The target was a type II secretion system protein from Campylobacter sp.

Target sequence: VILGILASVAVPRLAGTKADAEESAAVANLRTLVSDLNTYYVATGDISGTTTWSEITNVPLNDATKKAGDDGVSLKVGGKECIDVKFVAEKAAEGTTAAVPAHIKFTKNGTNSSGGVCKKVLDSEPIKAYFASKVGSTDGAMPIGSNIKLER

Starting binder: SIFFDYAMEERLMKAEQYGVSNDIYDLGYDIIFAFEDNIIKPKYSNKELRKKMKKLLDKVEKELNGQKFEDESNKEEIKKMIKETYKLIDEVLN

The predicted pose of the binder on its target:
């Protein structure tokens, strides 16, 4: 029992690199951010003009004091803005234009996404999956507060 | 090629322990990416790739010169690793 525990703790590859730790943290933070936004939206029904990102989530963001209904924020990787996120309110159907549910939109940071640890993290499969998600015709988006059907 | 990536990551781990800036650490990955991209989709001769990678290493030296260290012996260890990395680039891309 003790030997098995010690063997698990002694995996130096995962413990040895800052970049691996940044990747793991980014995946966890992005997942938590989406979950927190969804939970807040379901509980309140709205992201008001006074709601700050700090009221929605404790995930570290570049400026959580910004108003989530108006402003995007960034998840940092390696101390730099790397994954830009914004909340987009639902839009009702209008003429021939279909309704669009509320969603979170992900964008690769224009300055930092082309290199360094940010690029390493963005190239990882878990992060790529978030950028492959769609809401309607919009890539890099996930619905918020909508349409999770549980069939039991 | 896998030896180059491993050698670079090992040096970056030591460089982090010596206190290099995030910018230097990121440049280290840019050197790895330059090497890997040419393996995946060859575009450059060995001579051209050496030049590209050495230009990135020149940027590492510039960033290092501008960084203050609490222990200046750490900065000297990083300078030593940079010299070894110039040599490694030559050896891998003969």
């Amino acid at each position: 029992v003790i030997l098995g525990i010690l063997a698990s703790v002694a995996v130096p590859r995962l413990a040895g690199t800052k970049a691996d730790a940044e990747e793991s943290a980014a995946v966890a933070n992005l997942r938590t951010l989406v979950s927190d936004l969804n939970t807040y939206y379901v509980a309140t029904g709205d992201i008001s003009g006074t709601t700050t990102w700090s009221e929605i989530t404790n995930v570290p963001l570049n400026d959580a004091t910004k108003k989530a209904g108006d402003d995007g924020v960034s998840l940092k990787v390696g101390g730099k803005e790397c994954i830009d996120v914004k909340f987009v309110a639902e839009k009702a159907a209008e003429g021939t234009t279909a309704a669009v549910p509320a969603h979170i939109k992900f964008t690769k940071n224009g300055t930092n996404s082309s290199g360094g640890v940010c690029k390493k993290v963005l190239d990882s499969e878990p992060i790529k999956a978030y950028f492959a998600s769609k809401v309607g015709s919009t890539d890099g988006a996930m619905p918020i507060g909508s349409n999770i059907k549980l069939e039991r | 090629s896998i030896f180059f990536d491993y050698a670079m990551e090992e040096r970056l781990m030591k460089a982090e322990q010596y206190g290099v800036s995030n910018d230097i650490y990121d440049l280290g990955y840019d050197i790895i990416f330059a090497f890997e991209d040419n393996i995946i989709k060859p575009k450059y001769s060995n001579k051209e790739l050496r030049k590209k990678m050495k230009k990135l290493l020149d940027k590492v030296e510039k960033e290092l010169n501008g960084q203050k260290f609490e222990d200046e012996s750490n900065k000297e260890e990083i300078k030593k690793m940079i010299k070894e990395t110039y040599k490694l680039i030559d050896e891998v891309l003969n």

All structures and binding outcomes described here were computed, and none was measured experimentally.

The first design carried N22H, D26N and Y29F. Binder Asn22 had hydrogen-bonded to target Lys18 and Gly78, Asp26 had paired with target Lys80, and Tyr29 had rested against target Ala19, Gly116, Val117 and Lys120. Predicted association was strongly disfavored relative to the start. No reliable pose emerged, but neutralizing Asp26 plausibly cost a salt bridge.

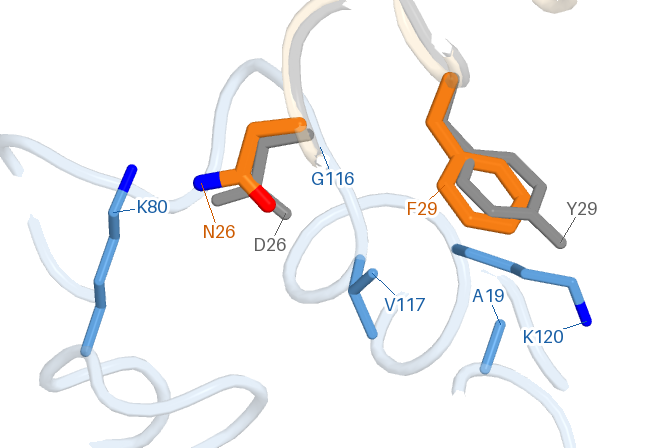
Y29F and D26N overlaid on the earlier pose near target Ala19, Lys80 and Val117, with old side chains gray, new ones orange and target residues blue. Each close-up shows one of several predicted models, with close polar atoms joined by dashes; some don't hold up in repeat predictions, and the text doesn't count them.

Next came E9D, D23S, Y29W and F33P. Binder Asp23 had paired with target Lys80, while Tyr29 and Phe33 had covered target Gly116 and Lys120. This binder was predicted to attach far less firmly. Its placement was uncertain; proline may have disrupted the second helix.

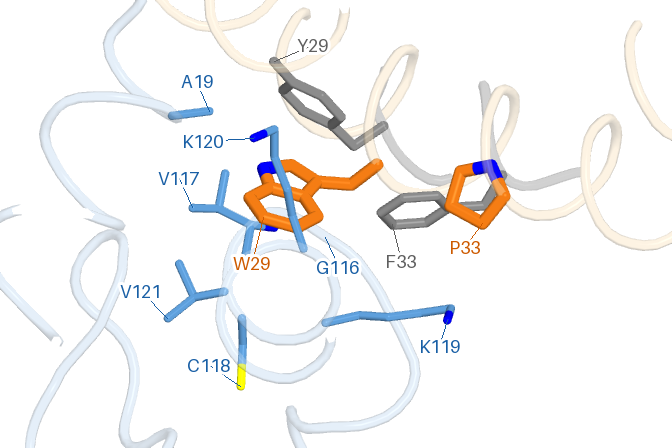
Y29W and F33P overlaid on the earlier pose near target Gly116, Lys119 and Lys120.

Among the residues replaced by I2H, E16D and F35Y, only Glu16 had a steady partner, target Lys18. Modeling suggested a gain in affinity, and this became the working design. The shorter Asp16 kept that contact and the pose shifted, but the contacts did not explain the gain.

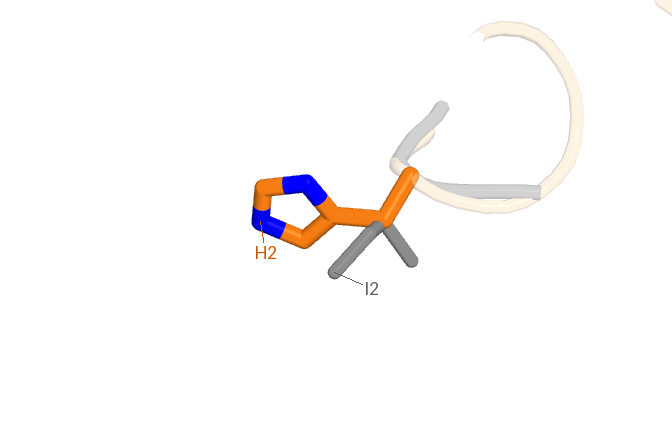
I2H, with the old binder overlaid on the new pose and no target residue near enough to draw.

D16E and N22D, accompanied by Q67E away from the interface, altered two binder residues touching target Lys18. Computed association was disfavored relative to the working design. Glu16 gained a hydrogen bond to that lysine's backbone and Asp22 a salt bridge to its side chain, leaving the loss unexplained.

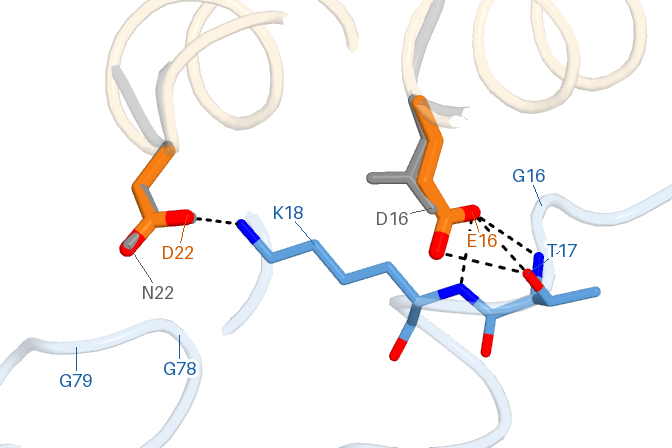
D16E and N22D near target Lys18 and Gly78.

Before D23E, F33Q and D37Y, binder Asp23 had paired with target Lys80, Phe33 had covered target Gly115, Lys119 and Lys120, and Asp37 had grazed Lys119. Much weaker attachment was predicted. There was no dependable pose, though the longer glutamate might have misaligned the salt bridge.

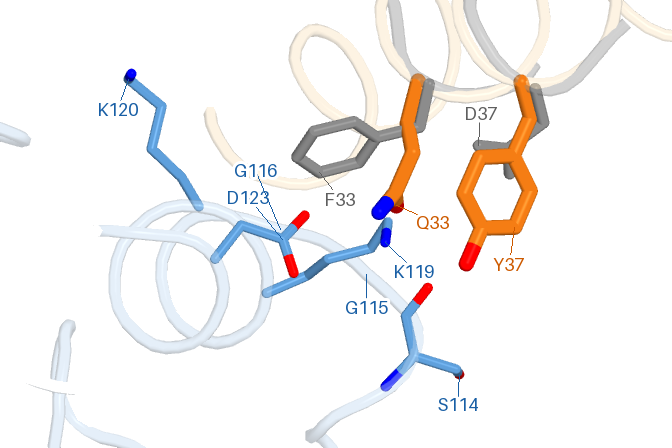
F33Q and D37Y overlaid on the earlier pose near target Lys119, Lys120 and Asp123.

M13Q, N22D and I40V followed. Binder Met13 had touched target Pro12 and Thr17, and Asn22 had hydrogen-bonded to target Lys18. Modeling suggested increased affinity, and all three substitutions entered the working design. Gln13 lay against target Leu14, and Asp22 formed a salt bridge with Lys18. Matching charges may have helped, although the same bridge had appeared in a losing design.

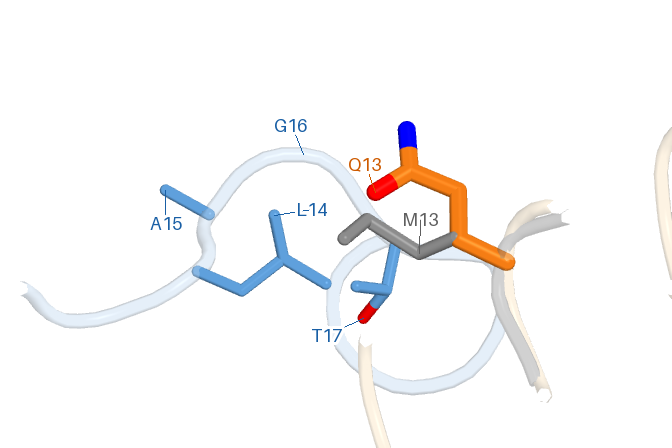
M13Q near target Leu14 and Thr17.

Of F33N, K54Y and E76K, only the first affected a contact, the binder's ring over target Gly115, Gly116, Lys119 and Lys120. Predicted association was strongly disfavored. Asn33 hydrogen-bonded to the Gly116 backbone and touched Lys119, while binder Asp16 and Asp37 gained salt bridges. These contacts did not explain the drop, and the other substitutions could have contributed.

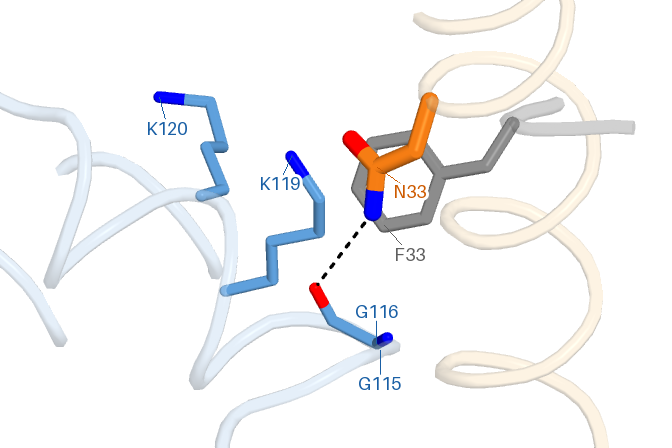
F33N near target Gly116 and Lys119.

E10D, Y29K and F33Y changed a glutamate that had grazed target Leu14 and both rings lying against target Gly116 and Lys120. The binder was expected to attach far less firmly. It could not be placed reliably; Lys29 may have sacrificed packing while bringing positive charge toward target Lys120.

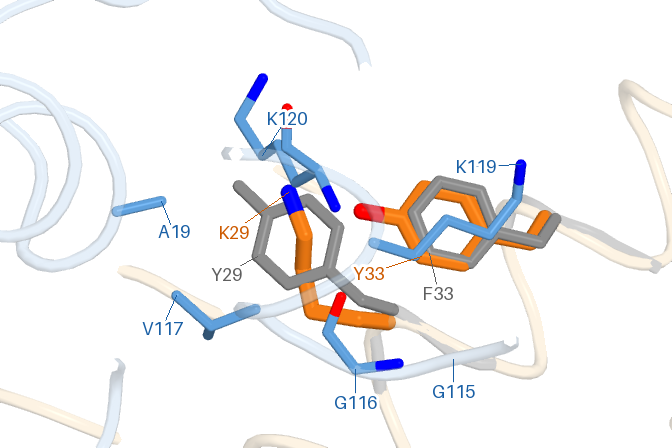
F33Y and Y29K overlaid on the earlier pose near target Ala19, Gly116 and Lys120.

The next design combined F3I, Q13E, D30N and E36Q. Binder Gln13 had touched target Leu14, and Asp30 had hydrogen-bonded to the target's Gly116 backbone. Modeled affinity was roughly retained, and the working design stood. Glu13 reached target Thr17 and the Lys18 backbone. Asn30 preserved the Gly116 bond, suggesting that this contact needed no charge.

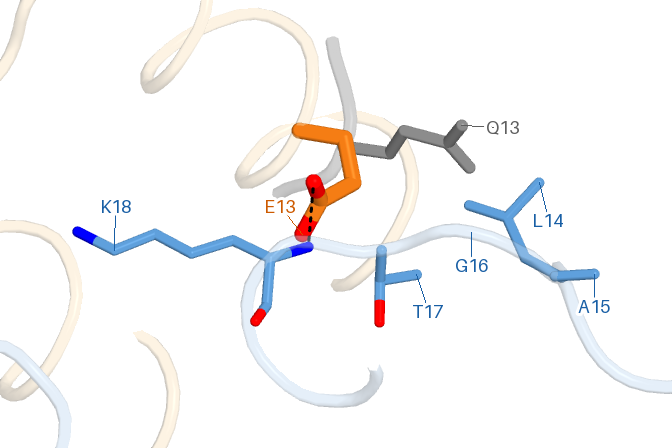
Q13E near target Leu14, Thr17 and Lys18.

H2I, D16E, F33D and E76D replaced two contacting residues, Asp16 at target Lys18 and Phe33 at the patch around target Lys119. Association was predicted to be disfavored. Ile2 gained packing against target Val11 and Pro12, and Glu16 stayed on Lys18, but Asp33 scarcely reached Lys119. Losing the ring without a compensating hydrogen bond may have mattered.

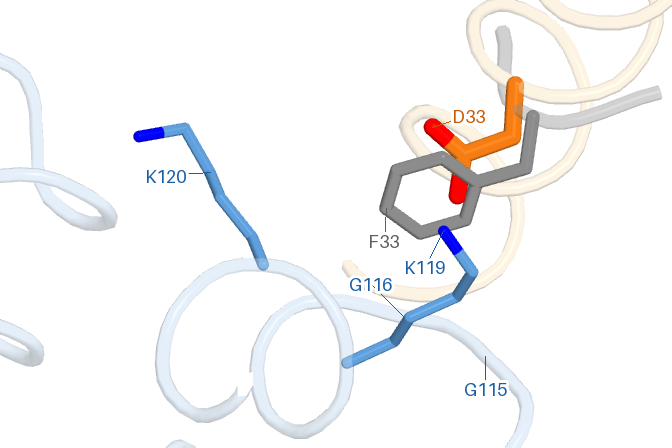
F33D near target Gly116, Lys119 and Lys120.

Then came Y6F, Y25E and D26E. Binder Tyr6 had touched target Pro12 and Leu14, Tyr25 had contacted target Lys18, Ala19 and Val117, and Asp26 had linked target Lys80 with the Val117 backbone. Predicted attachment was much weaker. No pose was trustworthy, but an extra methylene at position 26 could have spoiled that double contact.

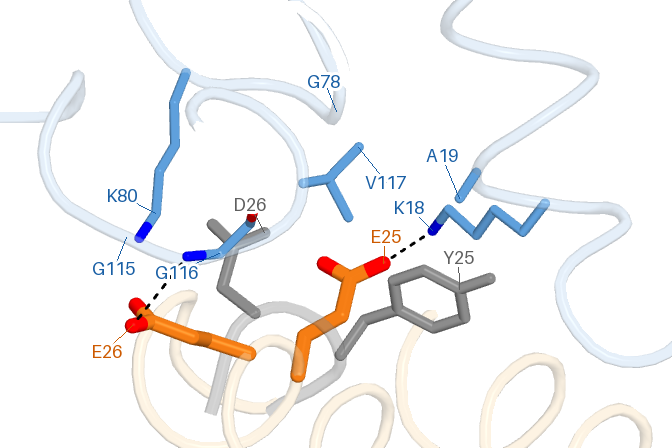
D26E and Y25E near target Lys18, Lys80 and Val117.

F3M, Y6R, E10S and Y25Q removed the binder tyrosines resting on target Leu14 and Lys18. Modeling suggested a large loss of affinity. Arg6 found no steady partner and Gln25 only brushed target Val117, so lost packing was a likely cause, despite binder Gln13 reaching target Gly16.

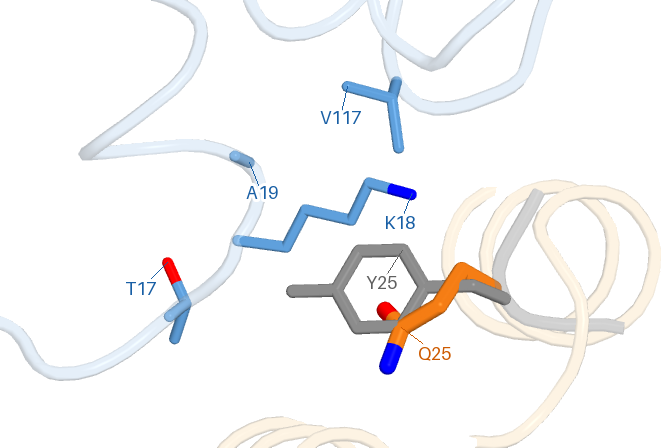
Y25Q near target Lys18, Ala19 and Val117.

D5L, Y25I, F33N and K43E replaced two residues lacking steady contacts, along with Tyr25, against target Lys18, Ala19 and Val117, and Phe33, on the patch around target Lys119. Predicted association was favored, making this the working design. In a shifted pose, Ile25 kept the Lys18 packing and Asn33 hydrogen-bonded to the target's Gly116 backbone. Binder His2 reached target Pro12 and Glu9 reached target Leu14 and Thr17, while Asp22 lost its salt bridge. Because F33N had also appeared in a losing design, its value probably depended on the accompanying substitutions.

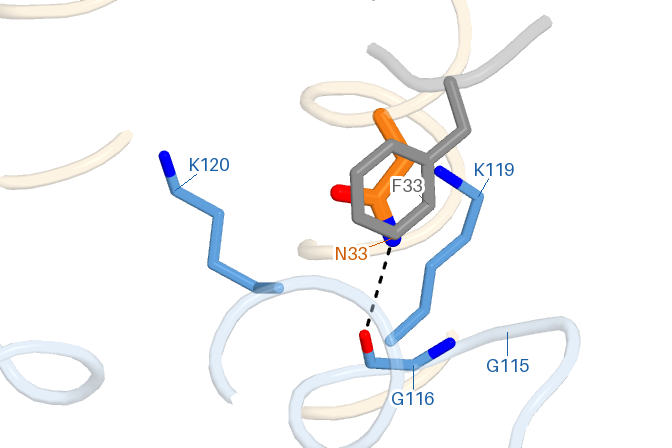
F33N near target Gly115, Gly116 and Lys119.

Before L5K, D16E and N74D, binder Leu5 had grazed target Val11 and Leu14, and Asp16 had paired with target Lys18. This binder was predicted to attach much less firmly. Glu16 kept the bridge, but Lys5 approached target Arg13 and Lys120. Repulsion may explain why the pose shifted and binder His2, Glu9 and Gln13 lost contacts.

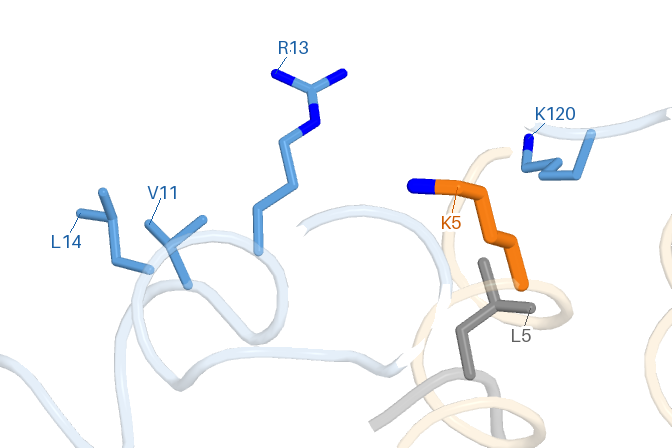
L5K near target Val11, Arg13 and Lys120.

I25Y, D26Y and E36I followed. Binder Ile25 had touched target Lys18, while Asp26 and Glu36 had formed salt bridges with target Lys80 and Lys120, respectively. Modeled affinity fell sharply. The pose was unresolved, but removing two acids facing lysines was a plausible cause.

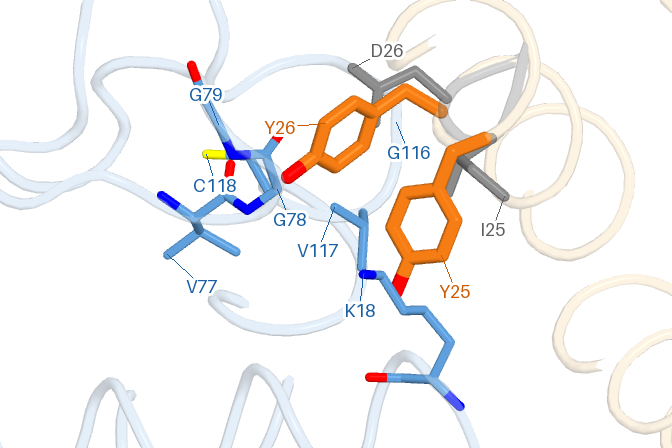
D26Y and I25Y overlaid on the earlier pose near target Lys18, Gly116 and Val117.

D16P, D22N and D26I replaced acids that had, respectively, paired with target Lys18, grazed target Gly78 and Gly79, and paired with target Lys80. Computed association was strongly disfavored. No convincing placement emerged; the salt bridges were presumably lost, and proline could have distorted the first helix.

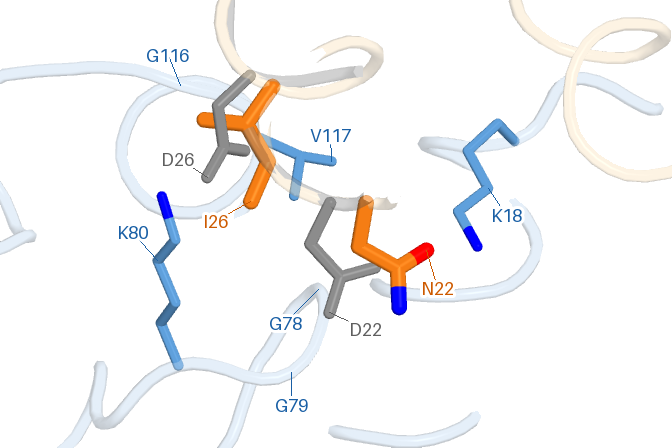
D26I and D22N overlaid on the earlier pose near target Lys18, Gly78 and Lys80.

Among the residues changed by L5K, E10L and T85I, only Leu5 had touched the target, lightly, at Val11 and Leu14. Far weaker attachment was predicted. Leu10 settled against target Leu14, but Lys5 sat near target Lys120, and binder His2, Glu9 and Gln13 again lost contacts. The repetition supported repulsion as a cause without isolating it.

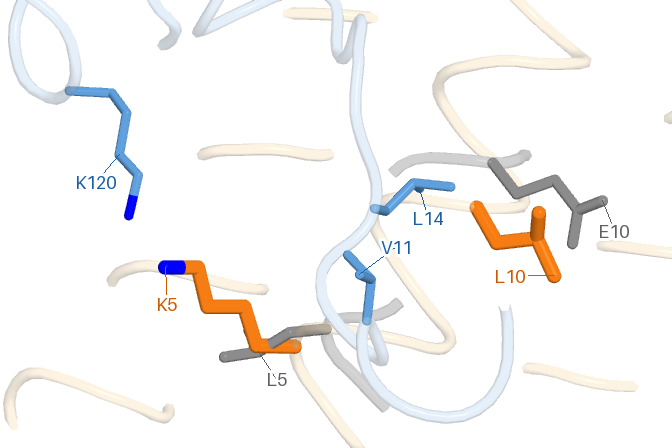
L5K and E10L near target Val11, Leu14 and Lys120.

L5I, Y29L and E36D altered the lightly engaged Leu5, the Tyr29 that had packed broadly and hydrogen-bonded to the target's Ala19 backbone, and the Glu36 paired with target Lys120. Modeling suggested a large loss of affinity. No reliable pose was found; leucine lacked the ring and hydroxyl, and aspartate may have fallen short of the lysine.

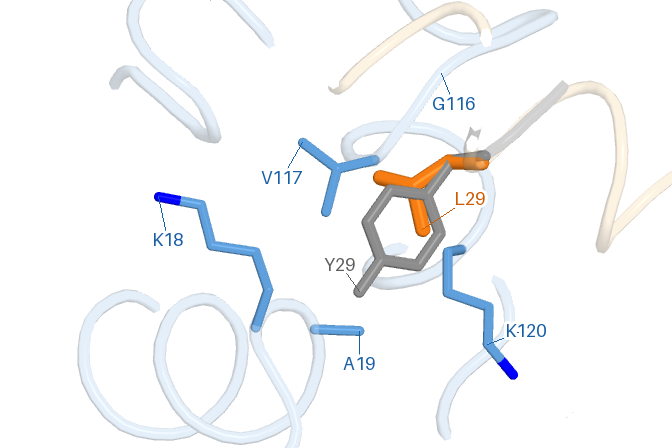
Y29L overlaid on the earlier pose near target Ala19, Val117 and Lys120.

The best design therefore carried I2H, D5L, M13Q, E16D, N22D, Y25I, F33N, F35Y, I40V and K43E. It was predicted to bind far better than the start, with a confidently modeled interface.

Final binder: SHFFLYAMEERLQKADQYGVSDDIIDLGYDIINAYEDNIVKPEYSNKELRKKMKKLLDKVEKELNGQKFEDESNKEEIKKMIKETYKLIDEVLN

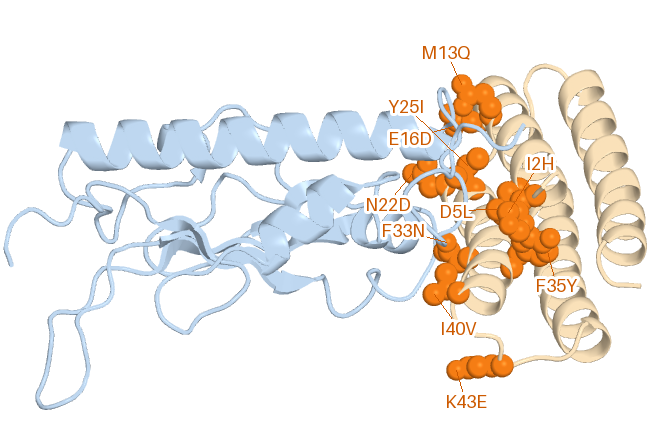
The final complex, with the target pale blue, the binder pale orange and side chains that differ from the start as orange spheres.

Overall, the predictions favored binder acids facing target lysines: Asp16 at Lys18, Asp23 and Asp26 at Lys80, Glu36 at Lys120 and Asp37 at Lys119. They also favored an aromatic Tyr29 between target Ala19 and Val117, packing from binder position 25 onto target Lys18, and small polar residues at binder positions 30 and 33 bonding to the target's Gly116 backbone, though Asn33 succeeded in only one combination. Binder His2, Tyr6, Glu9 and Ile39 covered the target's nonpolar Val11, Pro12 and Leu14.

The predictions argued against lysine at binder position 5, proline within the helices, and replacing Asp23, Asp26 or Tyr29, which always accompanied a large loss. Because substitutions were tested in groups, each of these preferences remained an inference.